Researcher: The target is the tryptophan-rich sensory protein from Streptomyces. The site is a largely helical surface with many hydrophobic side chains, and the binder is a 68-residue minibinder.

Target sequence: MGAARRIQKRLGRRGSILAGIGTMELVYGLQVVIDPRYGVVRGVGVLTHLRPMPWWGVLWMLCGAAALVLAFEPKPKWDRWGFAAAWVPMEIWSLANLVAWLSGDFHQAWTSAVTWGVWAYIVTAINRWPEYYVRGNEYGA

Starting binder: SPGREAIIAFMNRLLDEMRATISRILLDDLGPGAPEEARAEAMRKITLKEETAKIGHKIIRAHLTRIE

Predicted complex (target, then binder):
């Protein structure tokens, strides 16, 4: 039994998904910080008029870190804030791509707007899934 | 809740700023000699963005209400 499996047992169903999303957001945010022009900028160009792209990368990393930390929270009230944190950058990316498509700035931005919008929706949907794992340490789950 | 309303306000302001930025860019690109057809198209795009912003504000609130 590896360490990864023990961590998954502690997290429960929703927590495991939230930790995965938080990790993905940390990695994505780090990539945006390190190389802001790498592959992701075309559809979110409007954001650079508001703040430099590394600023948005830091936002992704902060939201991902918050989601990852809150994935281990045993109290259900607090893990909803993990899902809110995970939601923010995905919704921003969806909206920025939507604006780019509607402005005529990037004709293929609609695919990215849908992709990130679907992820944002999925995060909100998972937040409402029942959790059968209740303070796993109490029951040794 | 106060935390939820703060996030909604932040996201709404960000959407409004993105919309205003694109509208400004579209109008700046026209120049004084732009054909009437180009002006009309820019105005249609701005109007469409205003209606899209209303939808965006509803989506933001609906998603955060689902999170509670």
């Amino acid at each position: 039994m590896g360490a990864a499996r023990r961590i998954q047992k502690r997290l429960g169903r929703r927590g495991s998904i939230l930790a995965g999303i938080g990790t993905m957001e940390l990695v994505y945010g780090l990539q945006v910080v390190i190389d802001p022009r790498y592959g992701v900028v075309r559809g979110v160009g409007v954001l650079t008029h508001l703040r430099p792209m590394p600023w948005w990368g830091v936002l992704w990393m902060l939201c991902g870190a918050a989601a990852l930390v809150l994935a281990f929270e045993p109290k259900p009230k607090w893990d909803r804030w993990g899902f809110a944190a995970a939601w923010v950058p995905m919704e921003i990316w969806s909206l920025a791509n939507l604006v780019a498509w509607l402005s005529g700035d990037f004709h293929q931005a609609w695919t990215s707007a849908v992709t990130w919008g679907v992820w944002a929706y999925i995060v909100t949907a998972i937040n409402r899934w029942p959790e059968y794992y209740v303070r796993g340490n109490e029951y040794g789950a | 809740s106060p935390g939820r309303e703060a996030i909604i306000a932040f996201m709404n302001r960000l959407l409004d700023e993105m919309r205003a930025t694109i509208s400004r860019i579209l109008l700046d690109d026209l120049g004084p000699g732009a054909p009437e057809e180009a002006r009309a198209e820019a105005m249609r795009k701005i109007t469409l963005k205003e209606e899209t912003a209303k939808i965006g504000h509803k989506i933001i609130r609906a998603h955060l209400t689902r999170i509670e």

Modeller: All structures and outcomes here are computed predictions, plausible but not verified by measurement. Each variant is compared with the parent sequence, meaning the best design so far.

Researcher: Binder K49, in helix 2, rests against target S103. How would K49M change the interaction?

Modeller: It would strengthen it greatly, by prediction, so K49M is kept. Methionine reaches target V99 and L102 as well as S103, and binder L15 gains contact with target L95. An uncharged side chain probably suits this greasy patch better than lysine.

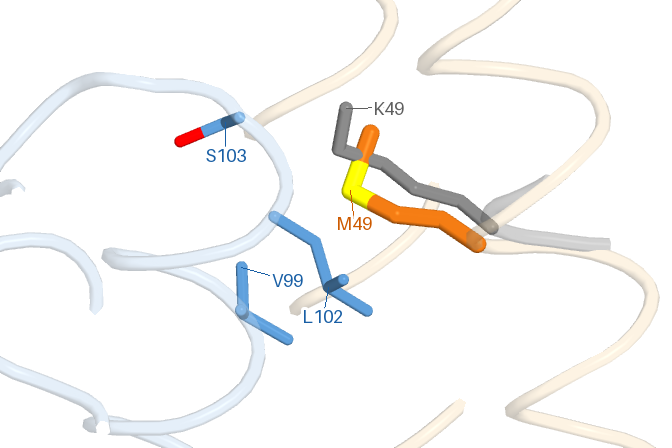
K49M beside target V99, L102 and S103, with the old side chain gray, the new one orange and target residues blue. Throughout, dashed lines are the polar contacts of just the one model drawn; some don't hold up in repeat predictions, and the text doesn't count them.

Researcher: Binder R66, late in helix 2, hydrogen-bonds to target T124 and, through the backbone, R128. Does R66T lose or gain affinity?

Modeller: It gains predicted affinity and is carried forward. Threonine sits against target R128 without those bonds. Removing a positive charge beside that arginine may outweigh their loss.

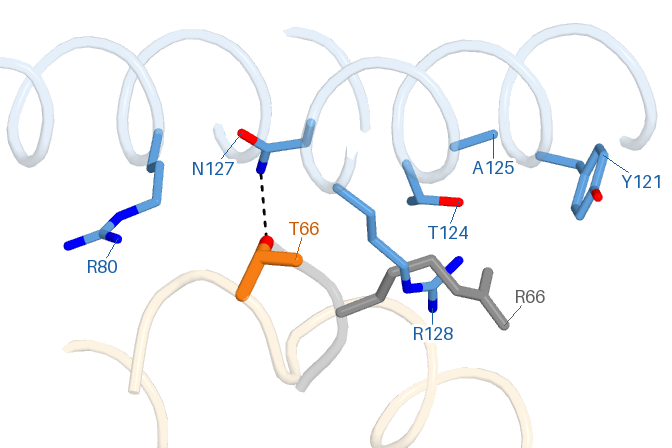
R66T near target T124, N127 and R128.

Researcher: Binder I7, in helix 1, contacts target W81, while I59, in helix 2, grazes target E91. Does I7M with I59M help or hurt?

Modeller: It hurts in the model, so neither stays. M7 adds target A84 and V88, and M59 remains marginal. These contacts don't explain the decline or show which change causes it.

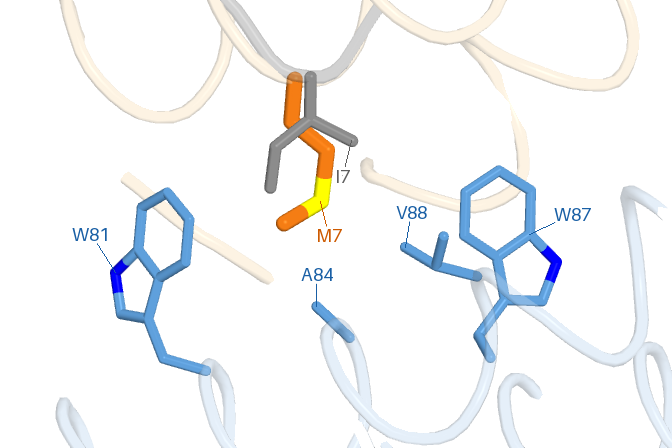
I7M near target W81, A84 and V88.

Researcher: Binder M18, in helix 1, nestles among target V46, L47, L95 and A96, and I7 still meets W81. Is I7W with M18W better, worse or the same for binding?

Modeller: Far worse, as predicted, and both are dropped. W7 adds target A84, A85 and V88, and W18 adds V99, but binder L15, T21 and I22 each lose a contact. The bulky rings may disturb helix 1's fit, though either could be responsible.

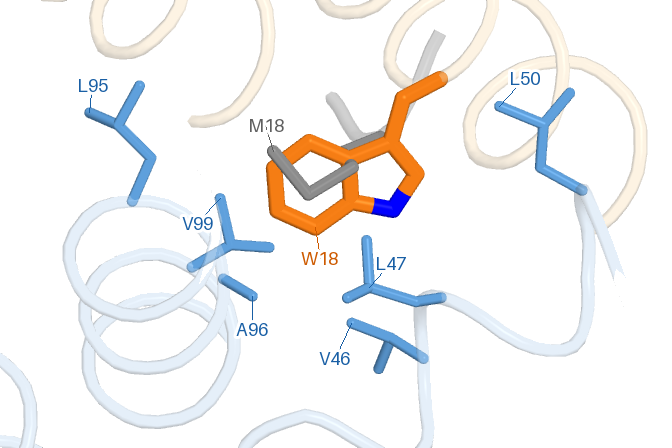
M18W among target V46, L47, L95, A96 and V99.

Researcher: Binder L64, in helix 2, lies against target W87. How does L64Y change affinity?

Modeller: It probably lowers it sharply, according to the model, so leucine stays. Tyrosine hydrogen-bonds to target W87 and E91 and touches V88. However, W87 loses its packing with binder M11 and I60 and its hydrogen bond with binder H63. The larger ring seems to disrupt that shared arrangement.

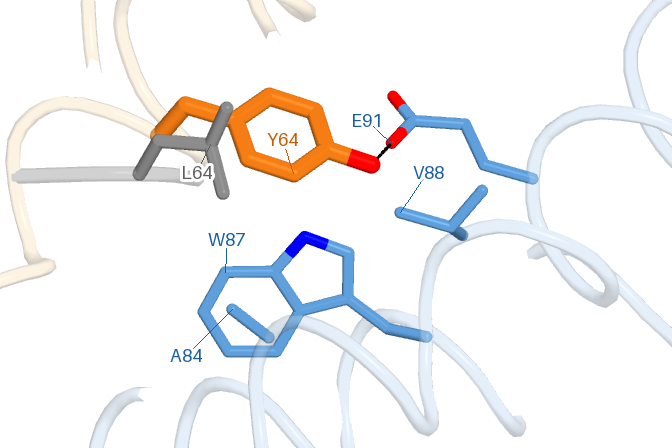
L64Y beside target W87, V88 and E91.

Researcher: In binder helix 1, I7 touches target W81 and R19 has no lasting contact. Does I7L with R19V weaken binding?

Modeller: No, it is predicted to strengthen it, and both enter the parent sequence. L7 trades target W81 for V88, V19 brushes V99, and binder T21 loses target V46. Leucine's shape or the removal of arginine's charge might help, but the pair doesn't separate them.

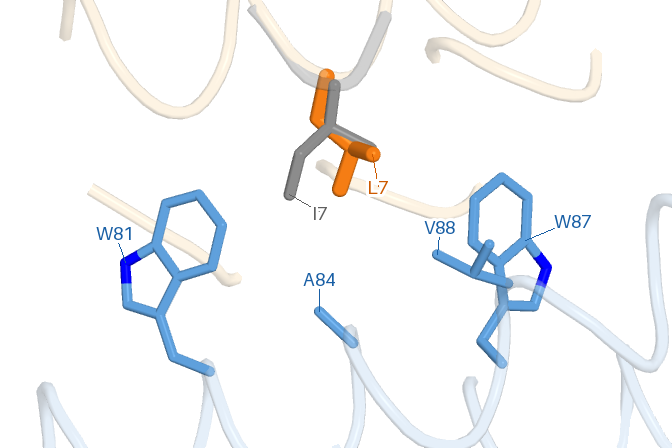
I7L near target W81, W87 and V88.

Researcher: Binder I67 ends helix 2 against target R80, W81 and A84. How would I67V change the interaction?

Modeller: The model suggests it wouldn't, so I67 stays. Valine loses A84 but retains R80 and W81, so the missing methyl group apparently matters little.

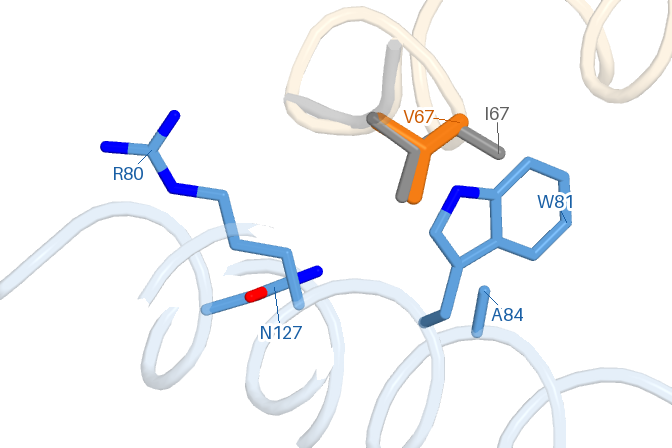
I67V beside target R80, W81 and A84.

Researcher: Binder A6, in helix 1, and E51, in helix 2, have no regular target partners. Does A6K with E51R lose or gain affinity?

Modeller: Neither gain nor loss is predicted, and the pair is left out. The new side chains don't engage the target either, which probably explains why the added positive charge goes unnoticed.

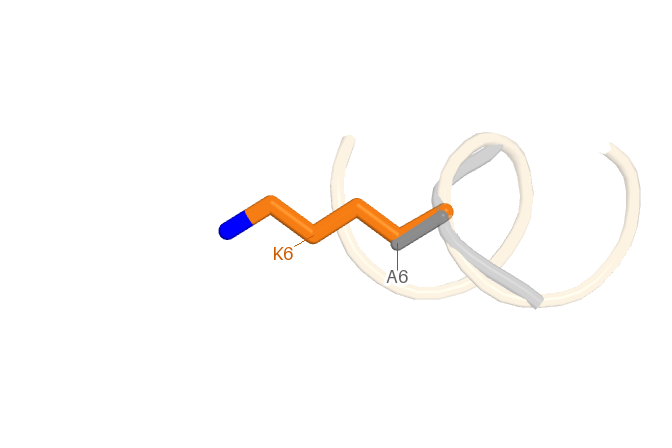
A6K, with no target residue close enough to draw.

Researcher: Binder I60, in helix 2, leans on target W87. Does I60L help or hurt?

Modeller: Neither, as modelled, so I60 remains. Leucine keeps W87 and adds target E91 and L95. Touching more residues doesn't necessarily improve a fit.

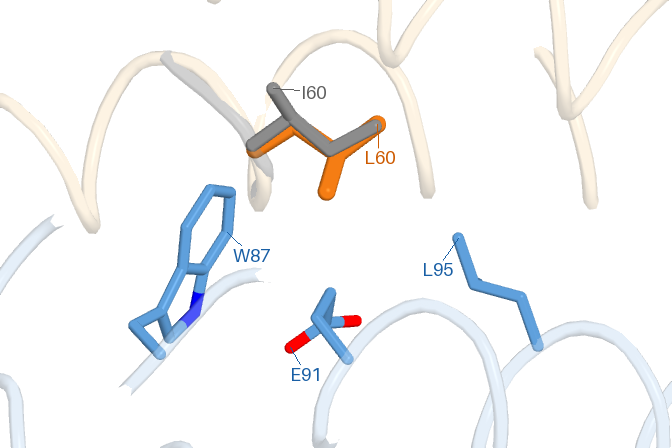
I60L beside target W87, E91 and L95.

Researcher: Binder L64 contacts target W87, and the terminal E68 skims target K77 and W81. Is L64S with E68K better, worse or the same as the parent sequence?

Modeller: Far worse for predicted binding, so both are discarded. Neither new residue holds a target contact, and binder I67 loses target R80. Small, polar serine plausibly leaves W87 poorly covered, though lysine near a positively charged patch could also contribute.

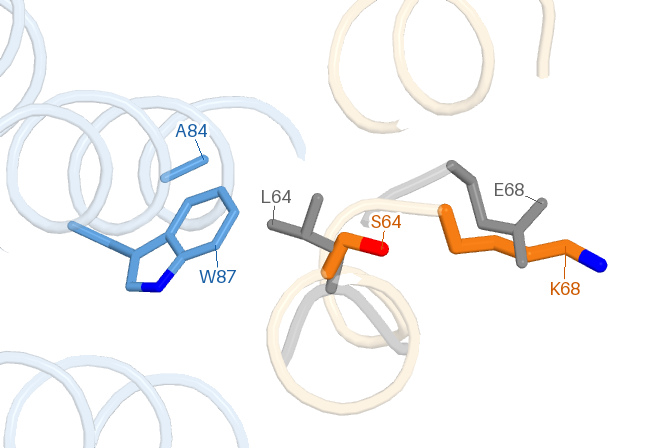
L64S and E68K with target A84 and W87.

Researcher: Binder I22, in helix 1, meets target V46 and V99, while I67 meets R80, W81 and A84. How does I22W with I67Y change affinity?

Modeller: It is expected to lower it, and neither is kept. W22 extends to target A100, S103 and D105. Y67 leaves R80 and W81 for target F83, T124 and N127, hydrogen-bonding to T124, while binder T66 loses its packing against N127. Either ring may be too large to sit comfortably.

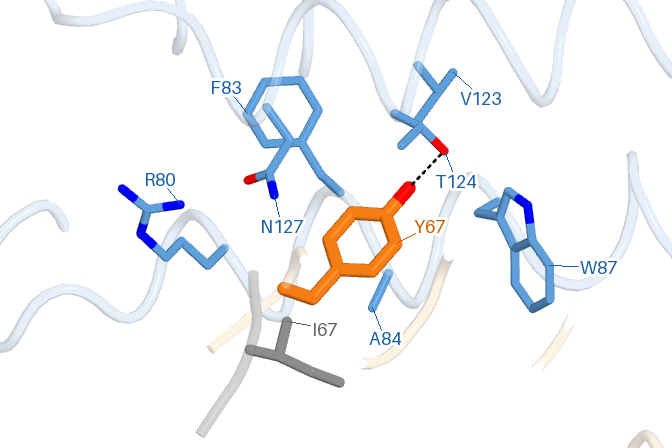
I67Y among target F83, A84, T124 and N127.

Researcher: With binder I22 still on target V46 and V99, and E68 just reaching K77 and W81, does I22A with E68L weaken binding?

Modeller: No, computed binding strengthens, and both join the parent sequence. L68 settles against target R80, W81 and A84, while A22 makes only glancing contact. Binder L26 gains target S103 and I67 gains F83, although binder K45 and T66 lose hydrogen bonds. Leucine may anchor the tail, or alanine may let helix 1 settle; neither is tested alone.

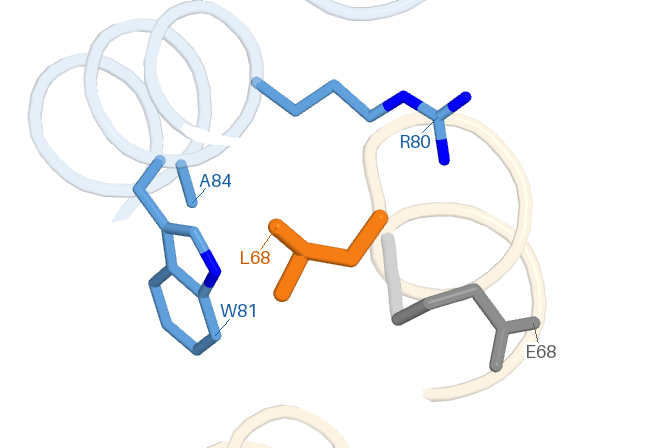
E68L beside target R80, W81 and A84, with the old binder laid onto the new pose.

Researcher: In binder helix 1, T21 touches target V46 and H49, and I25 touches H49. How would T21I with I25Q change the interaction?

Modeller: It likely wouldn't, by prediction, so the parent sequence stands. I21 adds target L50, and Q25 swaps packing for a hydrogen bond to H49. This region may tolerate both chemistries, or the effects may cancel.

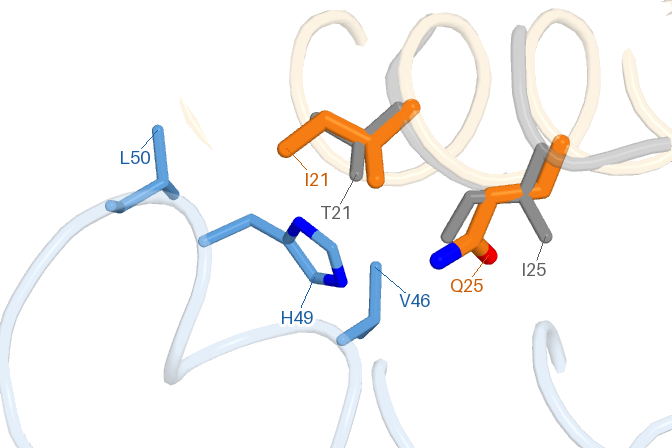
T21I and I25Q beside target V46, H49 and L50.

Researcher: Binder L26, in helix 1, now rests on target S103. Does L26T help or hurt?

Modeller: Neither, in the prediction, and L26 stays. Threonine hardly reaches S103, suggesting that this contact contributes little.

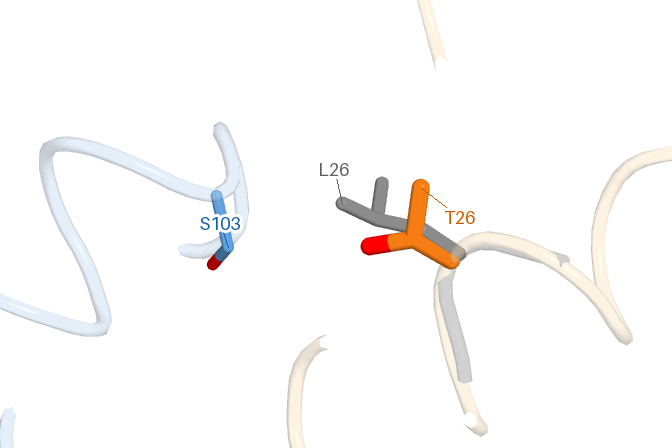
L26T beside target S103.

Researcher: Binder D29, also in helix 1, makes no persistent target contact. Is D29N better, worse or the same?

Modeller: The same for modelled binding, so it isn't adopted. Asparagine finds no partner either, and the charge here seems unimportant.

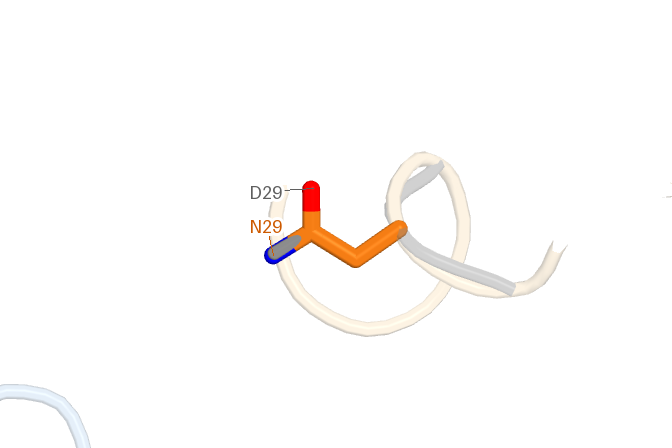
D29N, with no target residue near enough to show.

Researcher: Binder L64 still sits against target W87. How does L64R change affinity?

Modeller: It is predicted to lower it greatly, and it is rejected. Arginine makes no stable target contact, and the binder adopts a different pose. A long, charged side chain probably cannot be accommodated in leucine's hydrophobic seat.

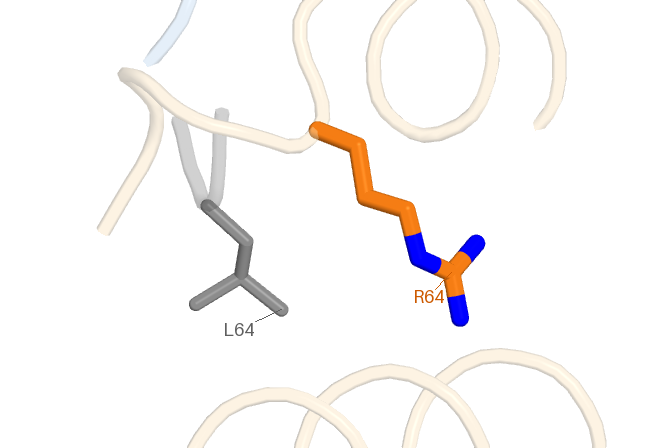
L64R, with the old binder laid onto the new pose and no target residue close enough to draw.

Researcher: Which design ranks best overall?

Modeller: The one carrying I7L, R19V, I22A, K49M, R66T and E68L, whose predicted binding is far better than the start's and whose interface is modelled with confidence.

Its sequence: SPGREALIAFMNRLLDEMVATASRILLDDLGPGAPEEARAEAMRKITLMEETAKIGHKIIRAHLTTIL

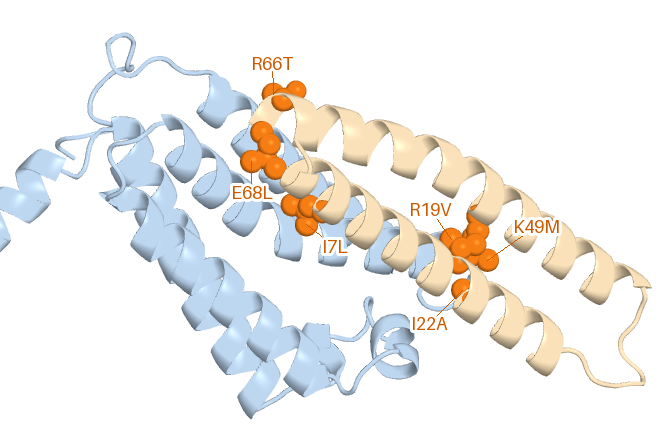
The whole final complex, with the target pale blue, the binder pale orange and side chains that differ from the start as orange spheres.

Researcher: What does this target want from a binder?

Modeller: The predictions favor two helices presenting medium-sized hydrophobic side chains. On helix 1, binder M11, L14, L15 and M18 cover a surface that includes target V46, L47, I92 and L95. Target W87 is surrounded by binder M11, I60, L64 and I67, with a hydrogen bond from H63. Leucine is strongly favored at binder position 64: tyrosine and arginine each fare far worse, as does serine paired with E68K.

The clearest individual gains replace positive charges, with methionine at binder position 49, by target L102 and S103, and threonine at 66, by target R128. Binder L7 with V19, and A22 with L68, are favored only as pairs. Positions 6, 26, 29 and 51 tolerate the changes tried, and 60 and 67 accept a similar aliphatic residue.

The predictions argue against crowding this interface with large aromatics, since every variant introducing tryptophan or tyrosine ranks lower despite making new contacts.